# A nanobody against a TRM112-like protein

The nanobody covers a largely helical surface of its target, the multifunctional methyltransferase subunit TRM112-like protein. Leucine, valine and isoleucine side chains lie there among lysines and asparagines, and a neighbouring loop adds a tyrosine.

Target sequence: MKLLVHNILKSNDPASKIGYPLKLQIDEKTELHINYNANTIKNLLTKIDYGVLCDVSRIAGYDKLPDMLPSPDQQDEEFLKMVHHALLEIDVVEGSLEDPDTGRVYQIHNGIPNMIIEFSHVKF

Starting nanobody: QVQLQESGGGLVQPGGSLRLSCAASGSISYPFDMGWYRQTPGNQRELVATIIKGRKKTYADSLKGRFTISRENAENTVYLQMNSLKPEDTAIYYCKYGIVSADGEFQEYWGQGTQVTVSS

All structures and binding outcomes here come from computation, not from measurement. Residues are numbered sequentially along each chain, not by an antibody scheme. Every edit is to the binder, and each variant is compared with the parent sequence, the best design up to that point.

## The CDR loops around target I8 and K47

Problem 1. Binder D33 forms a salt bridge with target K47, binder I52 rests against that lysine, and the backbone of binder D103 hydrogen-bonds to target K2. Could you say whether D33I, I52P and D103M together are likely to hurt the interaction?

Solution. Yes, they are predicted to hurt it, and the parent sequence stays. The variant cannot be placed reliably on the target. Losing the salt bridge and constraining CDR2 with proline are both plausible causes.

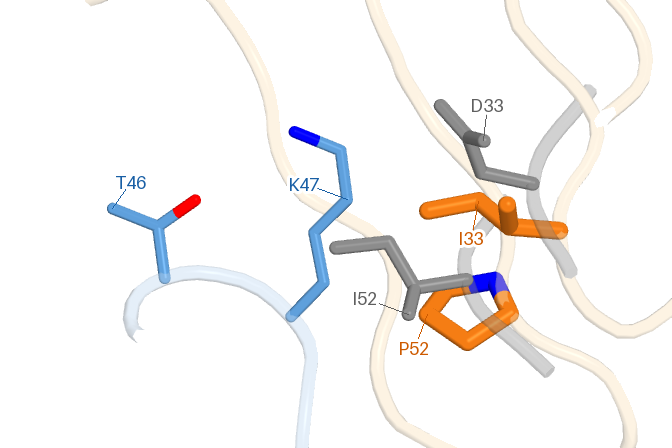
D33I and I52P beside target T46 and K47, with old side chains in gray, new ones in orange and target residues in blue. Here and below, any dashes link polar atoms that lie close in one sampled model; the text follows the consensus of the predictions, so the two can differ.

Problem 2. Binder F32, in CDR1, lies against target I8, L44, K47 and I48. True or false: F32E would be expected to outperform the parent sequence.

Solution. False, it is predicted to underperform and is dropped. No dependable bound structure emerges. Glutamate could in principle pair with the lysine, but the other neighbours are hydrophobic and probably make a charge costly to bury.

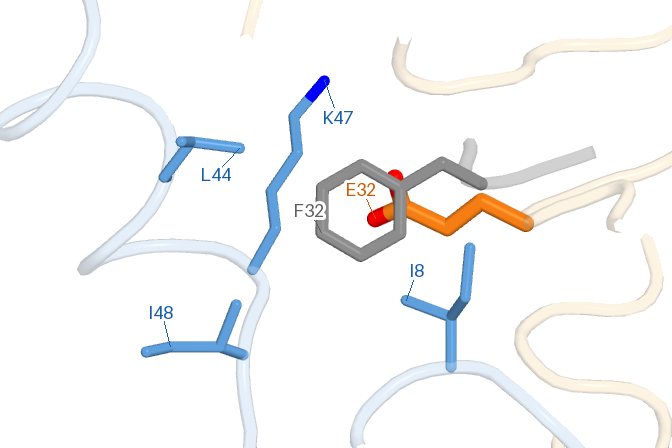
F32E with target I8, L44, K47 and I48.

Problem 3. Binder Y30 covers target V5 and L9, binder P31 grazes target I8, and binder R55 leans on target Y20. With Y30V, P31T and R55V, would the modelled binder hold on more firmly?

Solution. No, the prediction is less firmly, so the edits are discarded. The bound arrangement is uncertain. The short valines may fail to reach the surfaces that tyrosine and arginine cover, though no edit is tested alone.

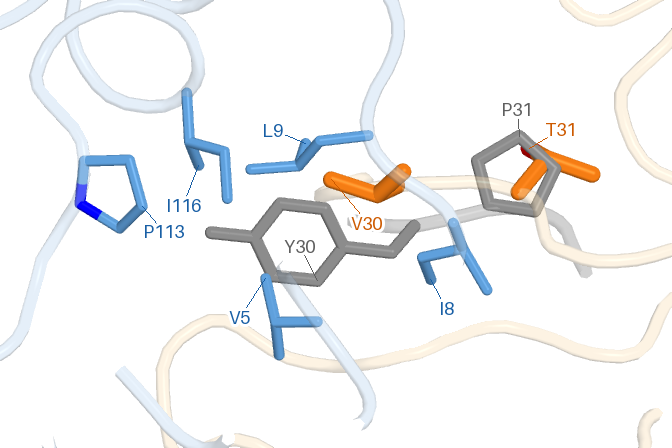
Y30V and P31T near target V5, I8, L9, P113 and I116.

Problem 4. In CDR2, binder K53 hydrogen-bonds to target N7, including its backbone, and to target Y20. In CDR3, binder E105 only brushes target K2. Characterise the predicted outcome of K53N with E105D.

Solution. Binding is predicted to improve, and this variant becomes the parent sequence. Binder N53 lies against target I8 and hydrogen-bonds to its backbone, while its own backbone bonds to target K10. Binder D105 forms a salt bridge with target K2. Elsewhere, binder F106 gains contact with target K47, and binder F32 loses target L44. The new charge pair, the asparagine's fit or both may account for the gain.

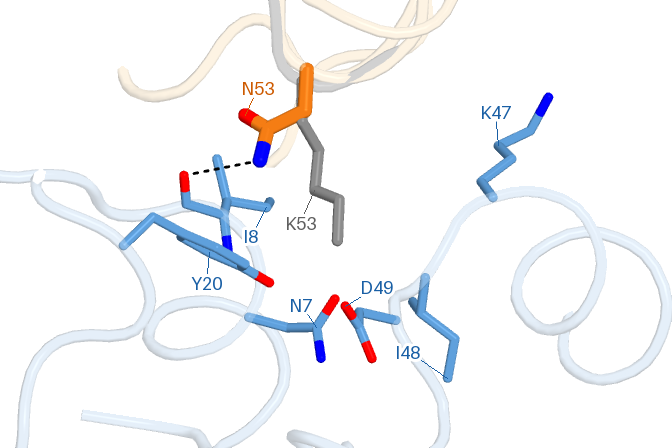
K53N with target N7, I8, Y20, K47, I48 and D49.

Problem 5. Binder F32 now touches target I8, K47 and I48. Would you expect F32L to hurt the interaction?

Solution. No, it is predicted to help, and F32L is carried forward. Leucine keeps target I8 and K47 but gives up I48, and binder N53 loses its bond to the target I8 backbone. These losses do not explain the gain. Taken with F32E, the result suggests that the site suits a hydrophobic side chain but needs no ring.

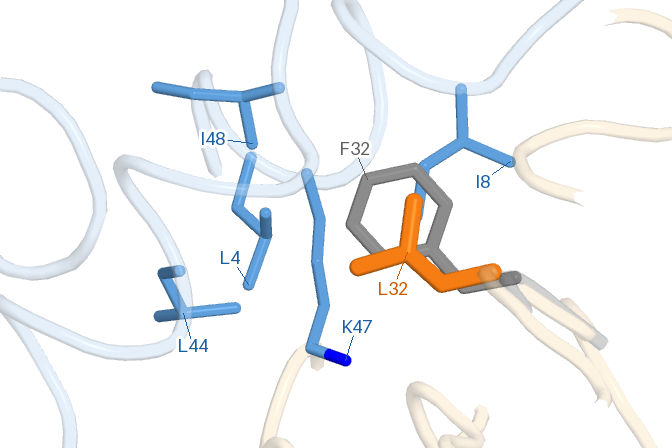
F32L among target L4, I8, L44, K47 and I48.

## CDR1 and CDR3 along the target helices

Problem 6. Binder Y30 sits on target V5, I8 and L9, binder D33 pairs with target K47, and binder F106 lies over target L44 and K47. True or false: a variant with Y30D, D33W and F106Y would beat the parent sequence in predicted binding.

Solution. False, it is predicted to fall far behind and is not kept. Binder D30 makes no lasting contact, and W33 touches target K47 without a salt bridge. Binder Y106 meets target L4, T40 and L44, while binder D103 loses its backbone bond to target K2. Giving up both hydrophobic cover and a charge pair probably costs much, but the individual effects cannot be separated.

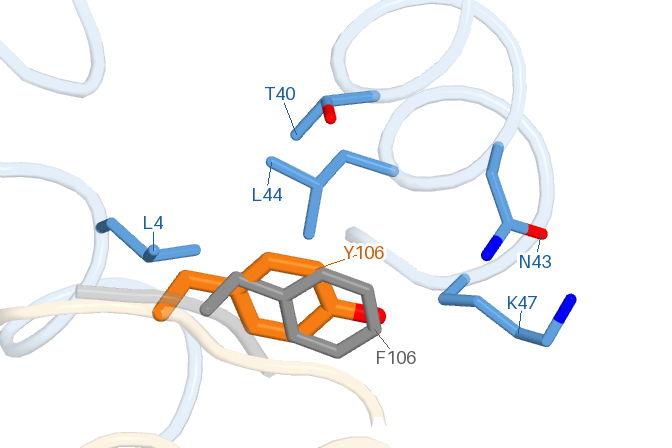
F106Y with target L4, T40, N43, L44 and K47.

Problem 7. Binder Y30 and D33 have those same partners, and binder E108, in CDR3, hydrogen-bonds to target N43. Had the binder carried Y30L, D33R and E108Y, would its predicted hold be firmer?

Solution. No, the computed hold is far weaker, and the parent sequence stands. No trustworthy placement is found. Arginine at binder position 33 would put a positive charge beside target K47, so repulsion is a reasonable suspect, perhaps compounded by the other edits.

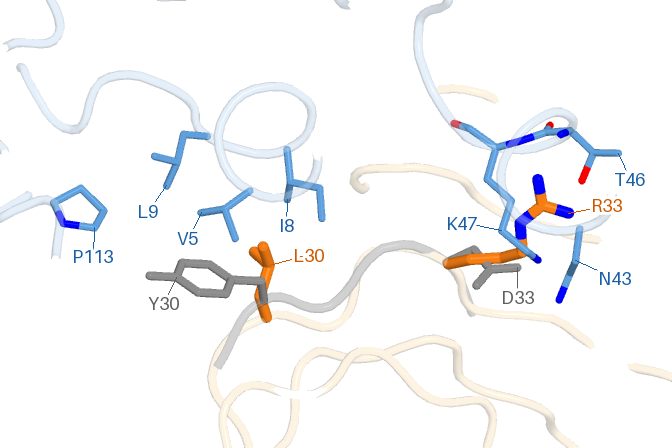
Y30L and D33R, laid onto the earlier design's pose, near target V5, I8, L9 and K47.

Problem 8. Binder S29 in CDR1 and I99 in CDR3 have no stable target contact, and binder P31 just reaches target I8. Characterise the expected effect of S29F, P31I and I99L.

Solution. Predicted binding improves, and all three edits enter the parent sequence. Binder F29 and L99 still lack a steady partner, and I31 only skims target I8, so their contacts offer no explanation. An indirect effect on loop shape is possible.

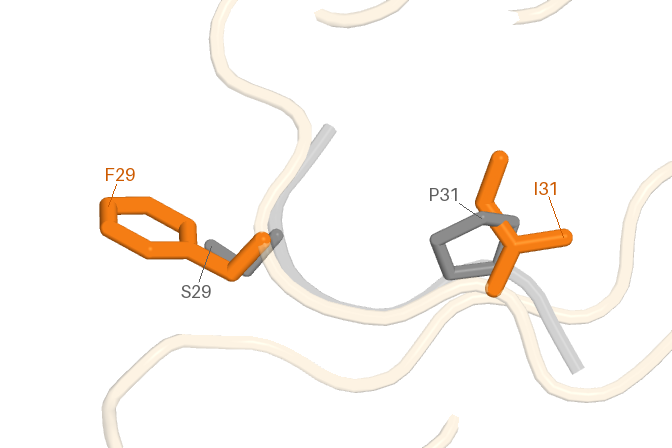
P31I and S29F, with no target residue close enough to be drawn.

## CDR2 and CDR3 near target N7, N43 and K47

Problem 9. Binder I52, in CDR2, rests against target K47. Could you tell whether I52F is likely to harm the interaction?

Solution. Yes, the predicted harm is large, and isoleucine stays. The variant has no reliable bound model. A rigid aromatic ring may be too bulky for the space beside the lysine.

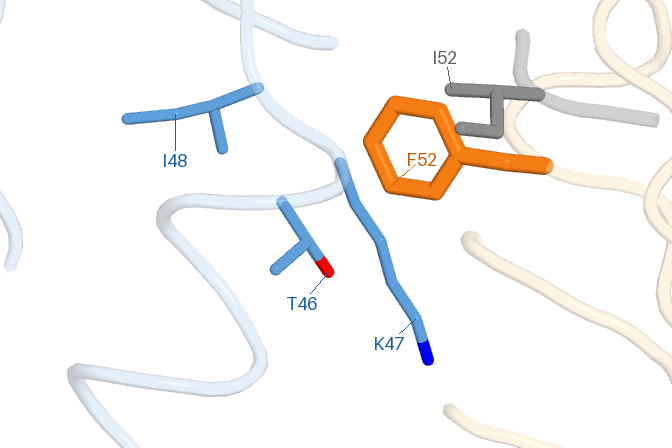
I52F beside target T46, K47 and I48.

Problem 10. In the current parent sequence, binder N53 makes only glancing contact with target N7, I8 and Y20. True or false: N53F would come out ahead in modelled binding.

Solution. False, it is predicted to do far worse and is set aside. The ring settles against target I8 and K10, and binder R55 gains a hydrogen bond to target Y20. Those additions leave the decline unexplained. One possibility is that the ring screens polar groups from water without offering them a partner.

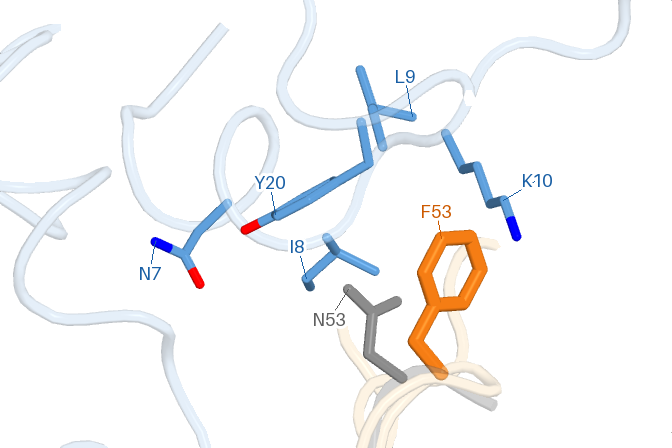
N53F with target N7, I8, L9, K10 and Y20.

Problem 11. Binder E108 hydrogen-bonds to target N43 and now also forms a salt bridge with target K47. With E108H, would the binder be expected to grip more firmly?

Solution. No, the predicted grip is much weaker, so glutamate remains. Histidine hydrogen-bonds to target K47, but the salt bridge and the bond to target N43 disappear. Binder F106 also loses contact with that lysine. Binder K96 is no longer close to the like charge of target K47, yet this relief apparently cannot make up for losing the acid.

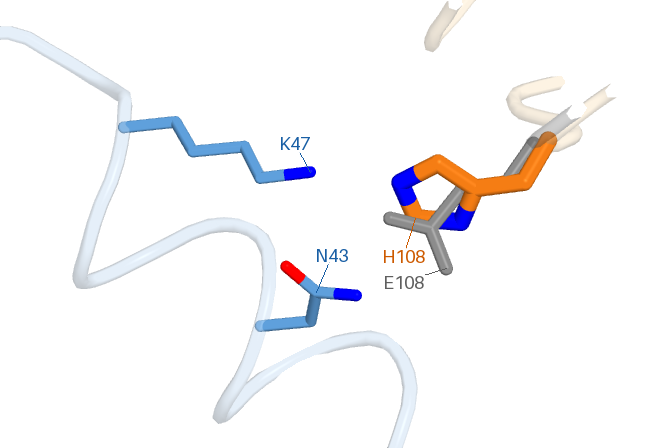
E108H beside target N43 and K47.

## The target patch at V5, I8 and L9, and its surroundings

Problem 12. Binder Y30 covers target V5, I8 and L9, binder D33 bridges to target K47, and binder G104 lightly touches target K2, L4, V5 and L88. Characterise the predicted outcome of Y30G, D33P and G104E.

Solution. Binding is predicted to be severely impaired, and the edits are rejected. Without a credible bound structure, the new contacts are unknown. Any of the edits could contribute: glycine removes a ring, proline removes a charge and restricts the backbone, and glutamate adds a charge near mostly hydrophobic residues.

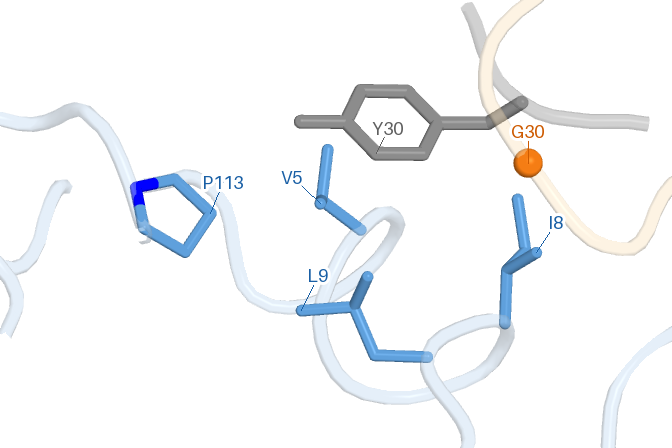
Y30G, laid onto the earlier design's pose, with target V5, I8, L9 and P113.

Problem 13. Neither binder I28 in CDR1 nor K56 in CDR2 touches the target consistently. Would you say that I28G with K56R is likely to hurt?

Solution. Yes, predicted binding weakens, and neither edit is kept. Binder R56 gains a hydrogen bond to the backbone of target T46, while binder G28 has no steady contact. The contacts do not account for the loss, though glycine might loosen CDR1.

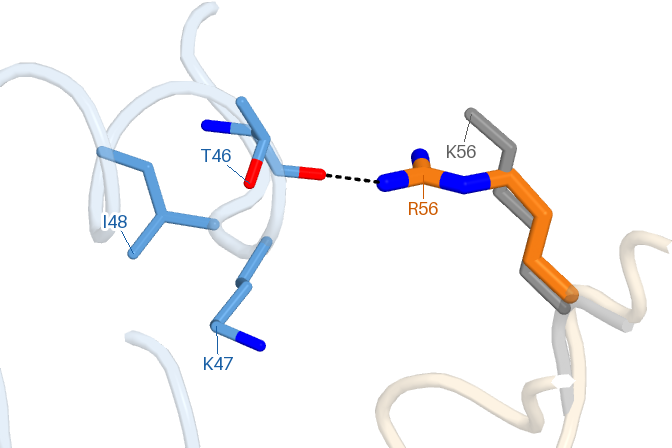
K56R near target T46, K47 and I48.

Problem 14. Binder Y30 lies on target V5, I8 and L9, binder I31 grazes target I8, and binder E108 engages target N43 and K47. True or false: Y30G, I31R and E108T together would be expected to outperform the parent sequence.

Solution. False, the variant is predicted to underperform and is dropped. Binder G30 and R31 only brush target I8, and binder T108 has no stable partner. Binder F29 now reaches target V5, L9 and M115, perhaps partly replacing the tyrosine. However, binder L32 loses target I8, and binder D103 and D105 lose their bonds to target K2. The combined losses probably outweigh the new packing.

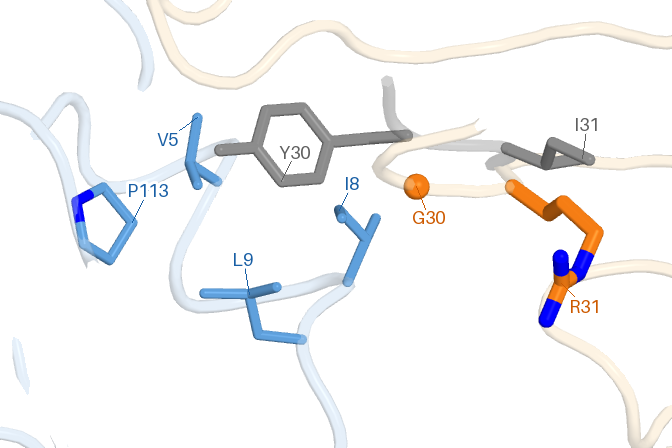
Y30G and I31R with target V5, I8, L9 and P113.

Problem 15. Binder N53 still skims target N7, I8 and Y20. Had the edit been N53W, would the modelled binder hold on more firmly?

Solution. No, it is predicted to hold less firmly, and asparagine stays. Tryptophan lies against target I8, K10 and Y20, so added contact again brings no benefit. An aromatic ring may suit this partly polar site poorly. Size alone is an unlikely explanation, since the smaller phenylalanine suffers the larger setback.

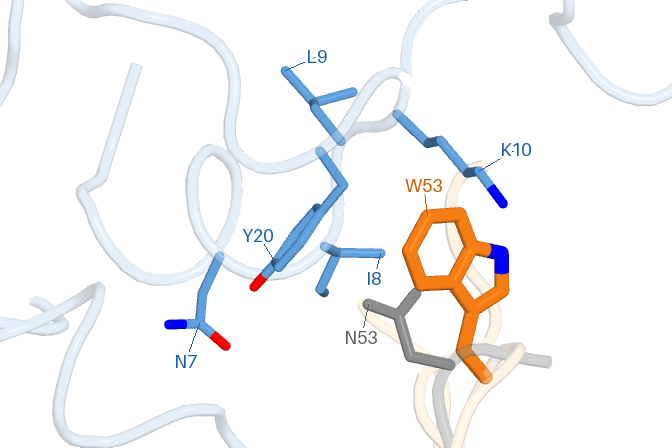
N53W with target N7, I8, L9, K10 and Y20.

## The whole interface

The best design overall is variant 8, which carries S29F, P31I, F32L, K53N, I99L and E105D. Its predicted binding is far better than that of the starting nanobody, and its interface is modelled with confidence.

Final sequence: QVQLQESGGGLVQPGGSLRLSCAASGSIFYILDMGWYRQTPGNQRELVATIINGRKKTYADSLKGRFTISRENAENTVYLQMNSLKPEDTAIYYCKYGLVSADGDFQEYWGQGTQVTVSS

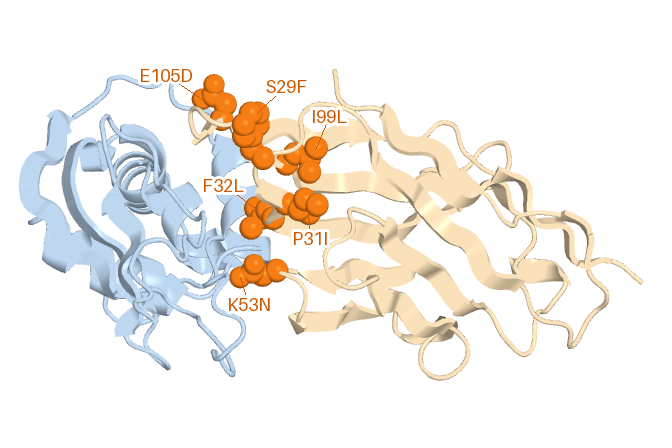
The final complex, with the target in pale blue, the binder in pale orange and side chains that differ from the start as orange spheres.

The predictions favor acids facing the target's lysines: binder D33 and E108 at target K47, and binder D105 at target K2, alongside a backbone bond from binder D103. The evidence is clearest for E108, the only one of these edited alone.

They also favor well-fitted hydrophobic side chains on the binder, with leucine at 32 against target I8 and K47, and isoleucine at 52 against target K47. In the final model, binder Y30 covers target V5, I8 and L9, and every variant replacing it fares worse, though always with other edits present. Binder V100 on target L4 and I8, binder F106 on target L44 and K47, and binder R55 on target Y20 complete the packing.

On the binder, the predictions argue against glutamate at 32, phenylalanine at 52, aromatic rings in place of the small, polar N53, and combinations that remove the acid at 33 or 108. They favor matched charge and shape over simply touching more of the target.